Biochemist: Our target is a bacterial DNA polymerase beta domain protein region, with this sequence: MLDLSPTEQAEIREILARILPEKTEAWVFGSRATSRARRFSDLDLLIRADAPLSFGMLAELEEAFSESDLPFRVDVVDAHRISDEFRAHITAELQHFPVNAGGR

The binder is a nanobody, which starts as: QLQLVESGGGLVQPGGSLRLSCEASGFAVSDYVIYWYRQAPGKQRELVAFITKFGIPSYADSVKGRFTISRDNAKNTVYLQMNSLRPEDTAIYYCAKDGIEGGRTRRYWGKGTPVTVSS

Structure prediction before any mutation:
């Protein structure tokens, strides 16, 4: 169960769908995936597209989340750019975050 | 209370190197994404590199392979090692982070450190 309100989920989804390529998958990890989040805890997102995210896409995401109405920071991590050790540390806690994978 | 202080800028010839420092006080750099931006004369501020709280760096194409971002948690400092400097790297370099103020994200900026690359 994700520790995110419906309004927060909708805003996150809008930003991801606007900037990321089609068929992009997302997961939540960290405190909001493990029922340890506080009111202003970060949202940690793991993102996987067909190829590594370009720096331009990462920069657009960081700016969009920084300028958003969300009451927390959103840290985006590209699944193509993490070490095997990092992946192993977070794999058990990953919770799928639905992005509009079949749409724009 | 919260501060980001850049240092290490200066005048350097093309092909030279500089190491910029972003020293934080009032928060731990390991808890945040730390951004390096630069602003050349007459241009808008641009993102150059960042390091996530998990230690994962990302670089703009214009600096990839020449610049390296790193973090020293004991010194509460993020570094930008700049090698093979070019005249187009001339800019004021700023570090930044986001925090929460009034229930929303707000970006905090250092005062900047100037870098001039010129023969």
């Amino acid at each position: 169960m994700l520790d995110l309100s419906p309004t927060e989920q909708a805003e996150i989804r809008e930003i991801l769908a606007r900037i990321l390529p089609e068929k992009t998958e997302a997961w939540v990890f960290g405190s909001r995936a493990t029922s340890r989040a506080r009111r202003f805890s970060d949202l940690d997102l793991l993102i996987r597209a067909d190829a590594p995210l370009s720096f331009g896409m990462l920069a657009e995401l960081e700016e969009a989340f920084s300028e958003s109405d969300l009451p927390f920071r959103v840290d985006v991590v590209d699944a193509h750019r993490i070490s095997d050790e990092f992946r192993a540390h977070i794999t058990a806690e990953l919770q799928h975050f639905p992005v509009n994978a079949g749409g724009r | 209370q919260l501060q980001l202080v850049e240092s290490g800028g200066g005048l350097v010839q093309p092909g030279g190197s500089l190491r910029l420092s972003c020293e934080a006080s009032g928060f731990a750099v390991s808890d945040y994404v730390i951004y390096w931006y630069r602003q050349a004369p007459g241009k808008q501020r641009e993102l150059v590199a960042f390091i996530t709280k998990f230690g994962i760096p990302s670089y703009a194409d214009s600096v990839k392979g020449r610049f390296t971002i790193s973090r020293d948690n004991a010194k509460n400092t993020v570094y930008l090692q700049m090698n093979s400097l070019r005249p187009e790297d001339t800019a004021i370099y700023y570090c930044a982070k986001d925090g929460i103020e009034g229930g929303r994200t707000r970006r905090y900026w250092g005062k900047g450190t100037p870098v001039t690359v010129s023969s």

Where does it sit?

Structural biologist: Against a site that combines hydrophobic patches around target Phe55 and Val77, an acidic cluster of Asp42, Asp44 and Asp75 beside Arg73, and a helical face carrying Glu62 and Ser66. All structures and binding effects here are computed, not measured. Numbering runs sequentially along each chain, without an antibody scheme, and the parent is always the best design so far.

Biochemist: What does G103I/R107L do in CDR3?

Structural biologist: It is predicted to diminish binding greatly. Binder Gly103 only grazes target Phe40, Leu70 and Pro71, while Arg107 brushes target Glu62 and Ser66. The new design has no reliable placement, and such light contacts don't explain why.

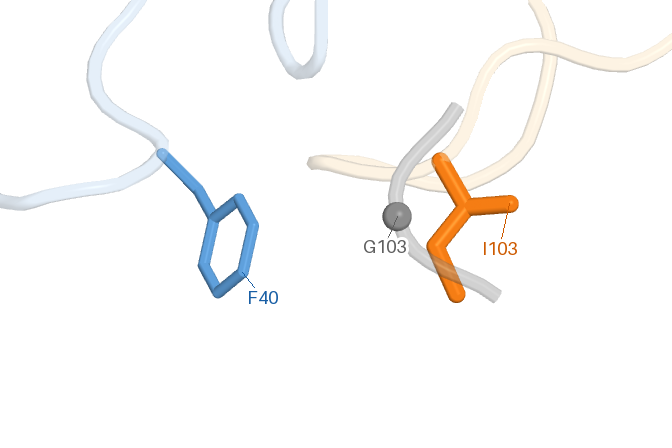
G103I near target Phe40, with the old side chain gray, the new one orange and the target blue. Here and below, any dashes link polar atoms that lie close in one sampled model; the text goes by what most predictions agree on, which may be fewer bonds.

Biochemist: And Y32K/V33P, in CDR1?

Structural biologist: That comes out behind in the prediction. Binder Tyr32 rests against target Arg73; Lys32 instead forms a salt bridge with target Asp42, while Pro33 meets the arginine. Hydrogen bonds from the binder's Asp31 backbone to target Arg73, and from binder Tyr35 to target Glu62, disappear, perhaps outweighing the gains.

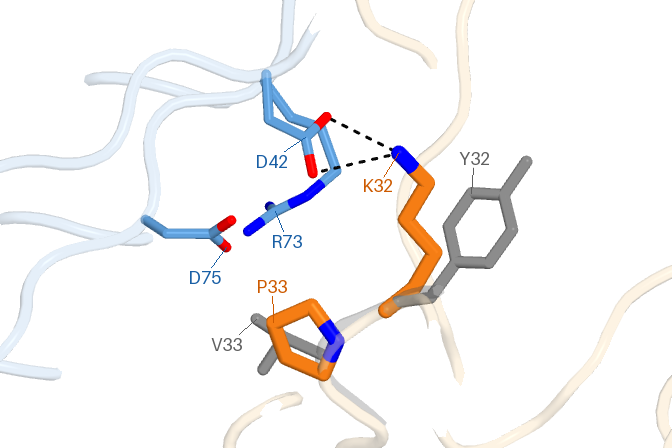
Y32K/V33P with target Asp42, Arg73 and Asp75.

Biochemist: What about P57G, in CDR2?

Structural biologist: It is predicted to diminish binding. Neither residue keeps a steady hold on the target, so contacts offer no explanation. Glycine may make the loop too flexible.

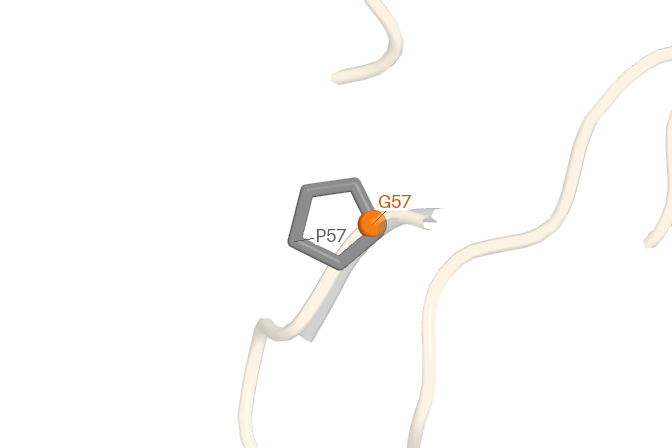
P57G, with no target residue close enough to draw.

Biochemist: How does Y32W fare?

Structural biologist: It comes out far behind in the prediction. The parent's tyrosine lies against target Arg73, but with tryptophan no convincing complex emerges. Aromatic character alone seems insufficient, and the larger ring may not fit.

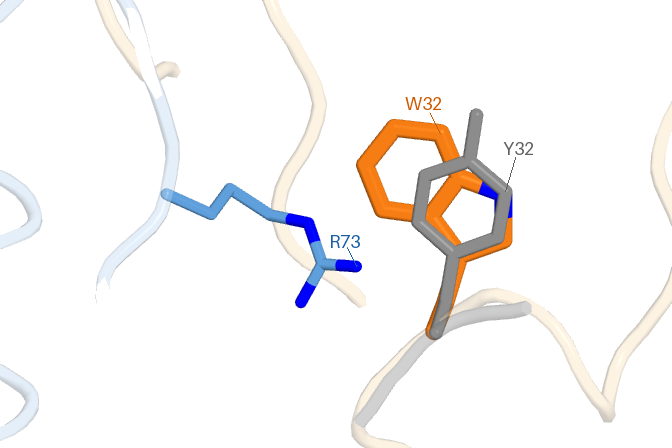
Y32W beside target Arg73.

Biochemist: And S58T/D98N?

Structural biologist: Predicted binding is about unchanged, so the parent stays. Binder Thr58 keeps serine's contact with target Phe55 and reaches target Arg81. In CDR3, Asn98 still lies against target Arg73, but hydrogen-bonds to target Glu62 instead of Ser66. Binder Arg107 gains a salt bridge to that glutamate, while some CDR3 packing is lost.

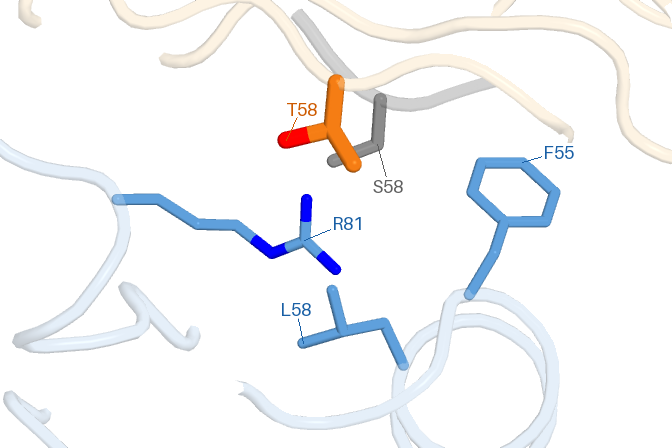
S58T with target Phe55, Leu58 and Arg81.

Biochemist: What about S58A/D98N?

Structural biologist: It also comes out level in the prediction. Binder Ala58 still touches target Phe55, and Asn98 makes the same switch of partners. This suggests that the serine hydroxyl is dispensable.

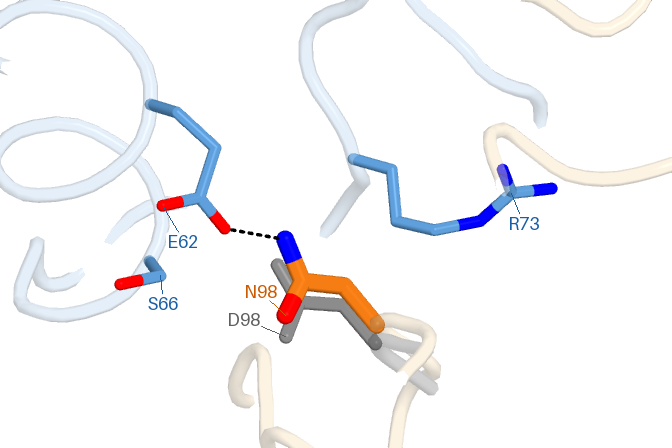
D98N with target Glu62, Ser66 and Arg73.

Biochemist: And S58F alone?

Structural biologist: That substitution is predicted to diminish binding sharply. Serine sits against target Phe55, whereas the phenylalanine design finds no dependable position. Even beside a hydrophobic partner, a bulky ring may be hard to accommodate.

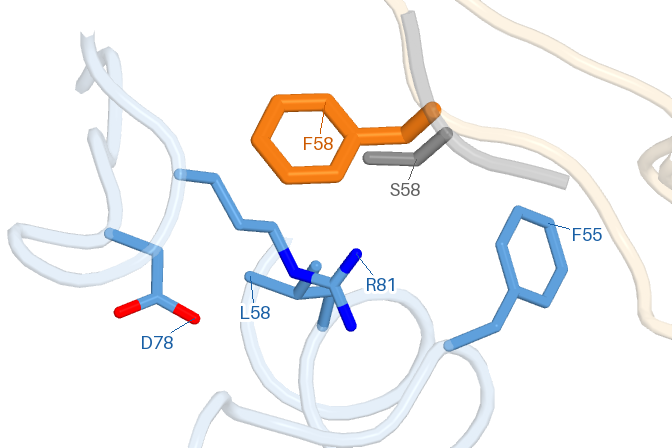
S58F with target Phe55, Leu58, Asp78 and Arg81.

Biochemist: What happens with K53V/S58M?

Structural biologist: The design falls far behind in the prediction, with no trustworthy placement. Valine cannot make binder Lys53's salt bridges to target Asp42, Asp44 and Asp75, and methionine adds bulk beside target Phe55. Losing the charge is a plausible cause, but the substitutions aren't separated.

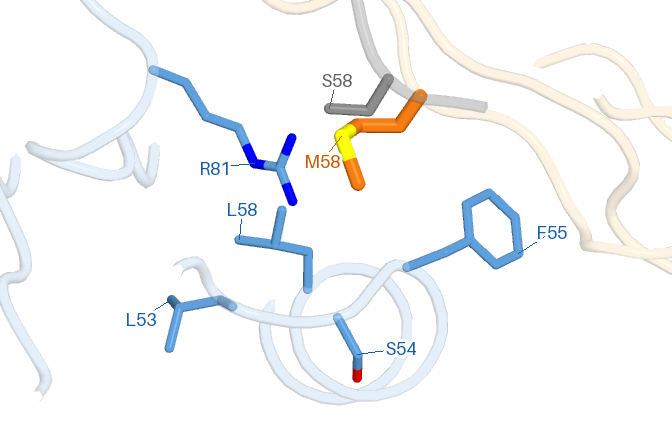
S58M with target residues including Phe55, Leu58 and Arg81.

Biochemist: How about P57D?

Structural biologist: Predicted binding stays about the same, and the substitution isn't kept. Where proline has no steady contact, binder Asp57 just skims target Arg81. Binder Lys64 no longer sits near that like charge, without evident benefit. Proline itself doesn't seem essential.

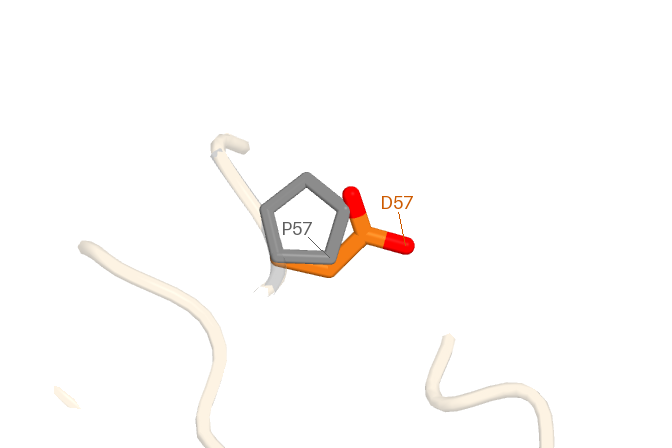
P57D, with no target residue near enough to show.

Biochemist: And V33K?

Structural biologist: It is predicted to boost binding, and this design becomes the parent. Binder Val33 hardly reaches target Arg73 and Asp75. Lysine extends to target Glu62 and Asp75, lying against them and forming salt bridges. It probably helps by giving this acidic surface a polar partner.

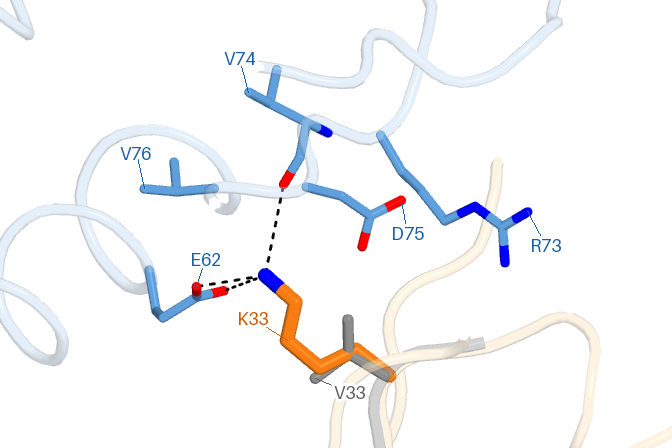
V33K with target residues including Glu62, Arg73 and Asp75.

Biochemist: What does F50Y/S58D do to that parent?

Structural biologist: It is predicted to diminish binding severely. Binder Phe50 contacts target Phe55, Leu58 and Glu62, but tyrosine retains only Phe55. Binder Asp58 gains a salt bridge to target Arg81, while Lys33 loses its hold on target Asp75. Added polarity may suit this hydrophobic patch poorly, though neither substitution is isolated.

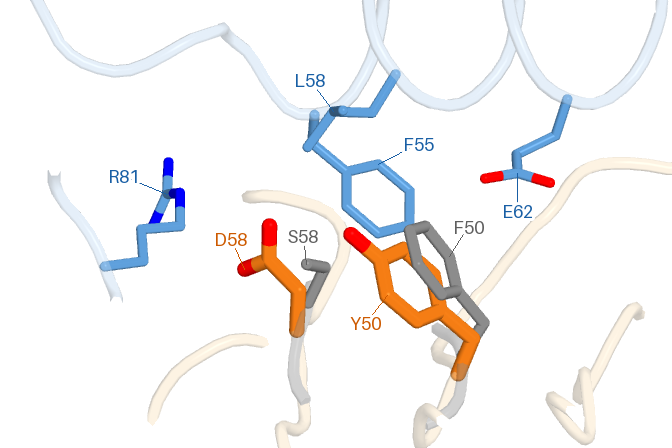
F50Y/S58D with target Phe55, Leu58, Glu62 and Arg81.

Biochemist: And T105Y/R107N?

Structural biologist: In the prediction, it comes out far behind. Binder Tyr105 adds target Phe65 and Arg73 to threonine's contact with Ser66, while Asn107 loses arginine's light touch on the helix. Binder Asp98 loses its hydrogen bond to target Ser66 and pairs with target Arg73, but also approaches the negative target Asp75. CDR3 may be rearranging unfavorably.

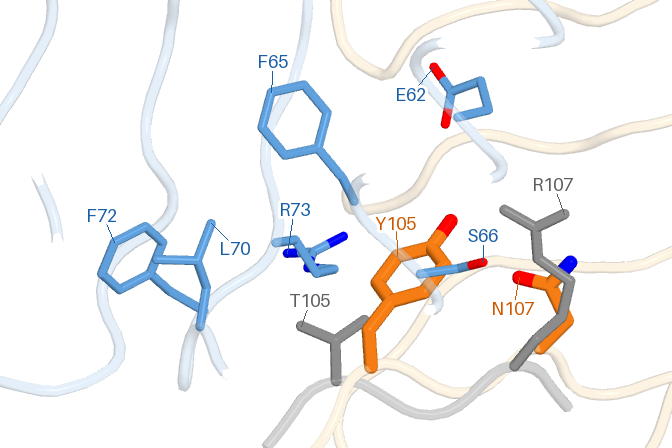
T105Y/R107N with target residues including Glu62, Phe65, Ser66 and Arg73.

Biochemist: What about S58N?

Structural biologist: It comes out even with the parent in the prediction and isn't adopted here. Asparagine rests against target Phe55 much as serine does.

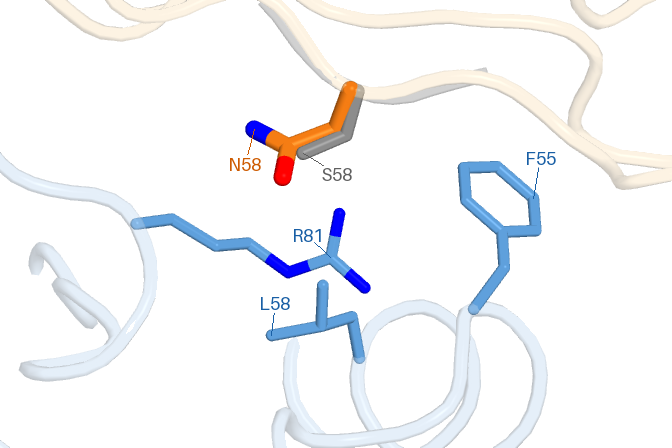
S58N with target Phe55, Leu58 and Arg81.

Biochemist: How does Y35H/R104F compare?

Structural biologist: This pair is predicted to diminish binding. Binder His35 still touches target Glu62 but lacks tyrosine's hydrogen bond, and Phe104 gives up arginine's glancing contacts around target Glu67 and Ser68. Binder Asp98 also loses its bond to target Ser66 and sits near the like charge of Glu62. Either substitution could be responsible.

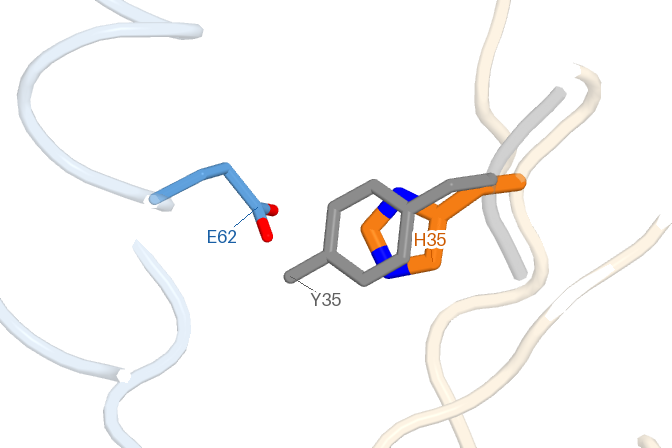
Y35H beside target Glu62.

Biochemist: And K33T/S58N?

Structural biologist: It comes out ahead in the prediction, and both substitutions carry forward. Binder Thr33 trades lysine's salt bridges for a hydrogen bond to target Asp75, while Asn58 stays against target Phe55. Binder Arg104 gains hydrogen bonds to the backbone of target Glu67 and Ser68. Since S58N alone is neutral, K33T probably drives the gain, so a positive charge seems unnecessary there.

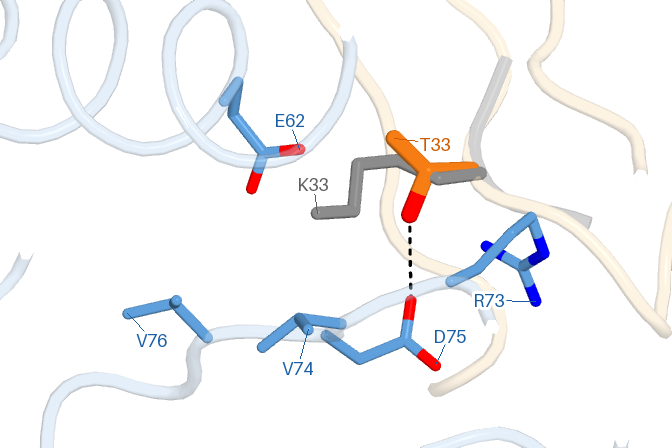
K33T with target residues including Glu62, Arg73 and Asp75.

Biochemist: What does D98I do?

Structural biologist: It is predicted to diminish binding. Isoleucine touches target Ser66 and Arg73, but cannot make aspartate's hydrogen bond to that serine. Target Glu62 also loses its hydrogen bond with binder Tyr35 and its contact with binder Phe50. New polar contacts from binder Arg107 apparently don't compensate.

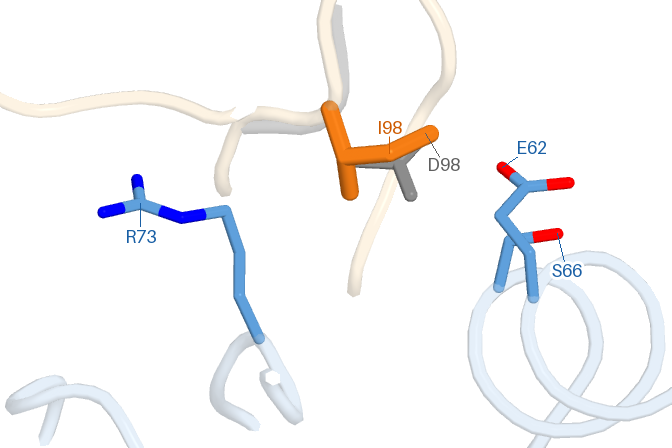
D98I with target Glu62, Ser66 and Arg73.

Biochemist: And Y32R/D98N?

Structural biologist: That design lands far behind in the prediction. Binder Arg32 puts a positive charge against target Arg73, which loses its hydrogen bond to the binder's Asp31 backbone. Asn98 again bonds to target Glu62. Because D98N is tolerated in earlier designs, repulsion from Arg32 is the likelier cause, although the parent differs.

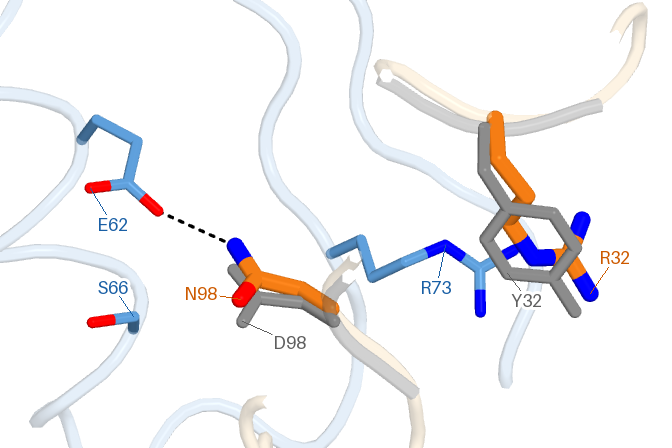
Y32R/D98N with target Glu62, Ser66 and Arg73.

Biochemist: How about T52N/P57R?

Structural biologist: Together they are predicted to boost binding, giving a new parent. Binder position 52 shifts its faint contact from target Val76 to Val77. Arg57 has no steady contact, losing the backbone hydrogen bond that Pro57 makes to target Arg81 in the parent. However, binder Ile56 now settles against target Val77. The benefit may lie in how CDR2 sits, and neither substitution can be credited alone.

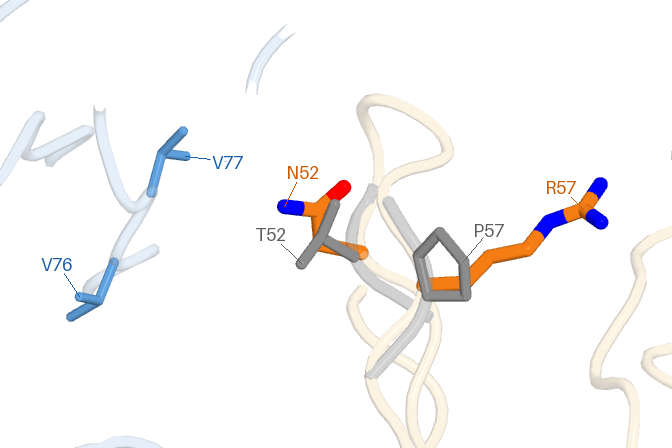
T52N/P57R with target Val76 and Val77.

Biochemist: And N58F/G103L?

Structural biologist: It comes out behind in the prediction. Binder Phe58 extends asparagine's contact with target Phe55 to Leu58 and Arg81, and binder Leu103 presses against target Phe40, which glycine only grazes. Those added contacts don't explain the loss, but it echoes the earlier designs with bulk at these positions.

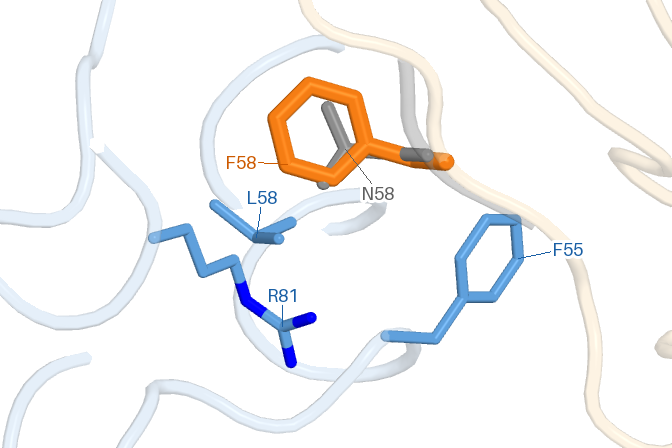
N58F with target Phe55, Leu58 and Arg81.

Biochemist: Which design is best overall?

Structural biologist: The one carrying V33T/T52N/P57R/S58N, which comes out far ahead of the start in the prediction and has a confidently modelled interface. Its sequence is: QLQLVESGGGLVQPGGSLRLSCEASGFAVSDYTIYWYRQAPGKQRELVAFINKFGIRNYADSVKGRFTISRDNAKNTVYLQMNSLRPEDTAIYYCAKDGIEGGRTRRYWGKGTPVTVSS

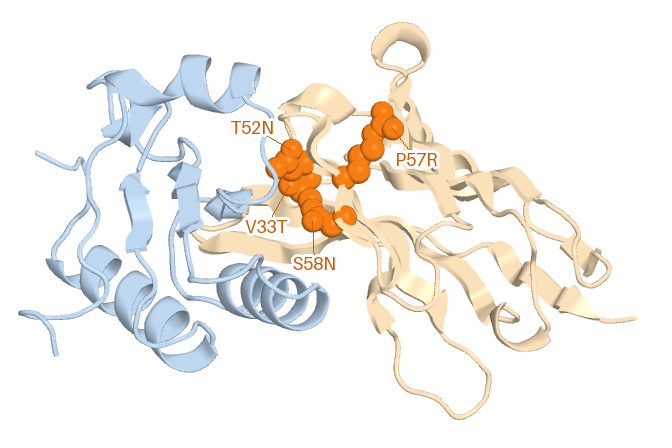
The whole final complex, with the target pale blue, the binder pale orange and side chains that differ from the start as orange spheres.

Biochemist: So what does this target want from a binder?

Structural biologist: The predictions favor polar partners for its acidic residues: binder Lys53 at the aspartate cluster, Thr33 bonding to target Asp75, and Tyr35 bonding to target Glu62. Beside target Arg73, they favor tyrosine at binder position 32 and a hydrogen-bonding aspartate or asparagine at 98.

Hydrophobic side chains cover the other patches. Binder Leu47, Phe50 and Ala60 meet target Phe55, binder Phe54 and Ile56 meet target Val77, and binder Ile100 meets target Phe40 and Phe72. These roles rest mostly on modelled contacts, since none of those residues is substituted alone.

The predictions also favor keeping binder position 58 modest in size and, less certainly, glycine at 103. They argue against glycine at 57, tryptophan or a positive charge at 32, and trading the hydrogen bonds to target Glu62 and Ser66 for hydrophobic bulk.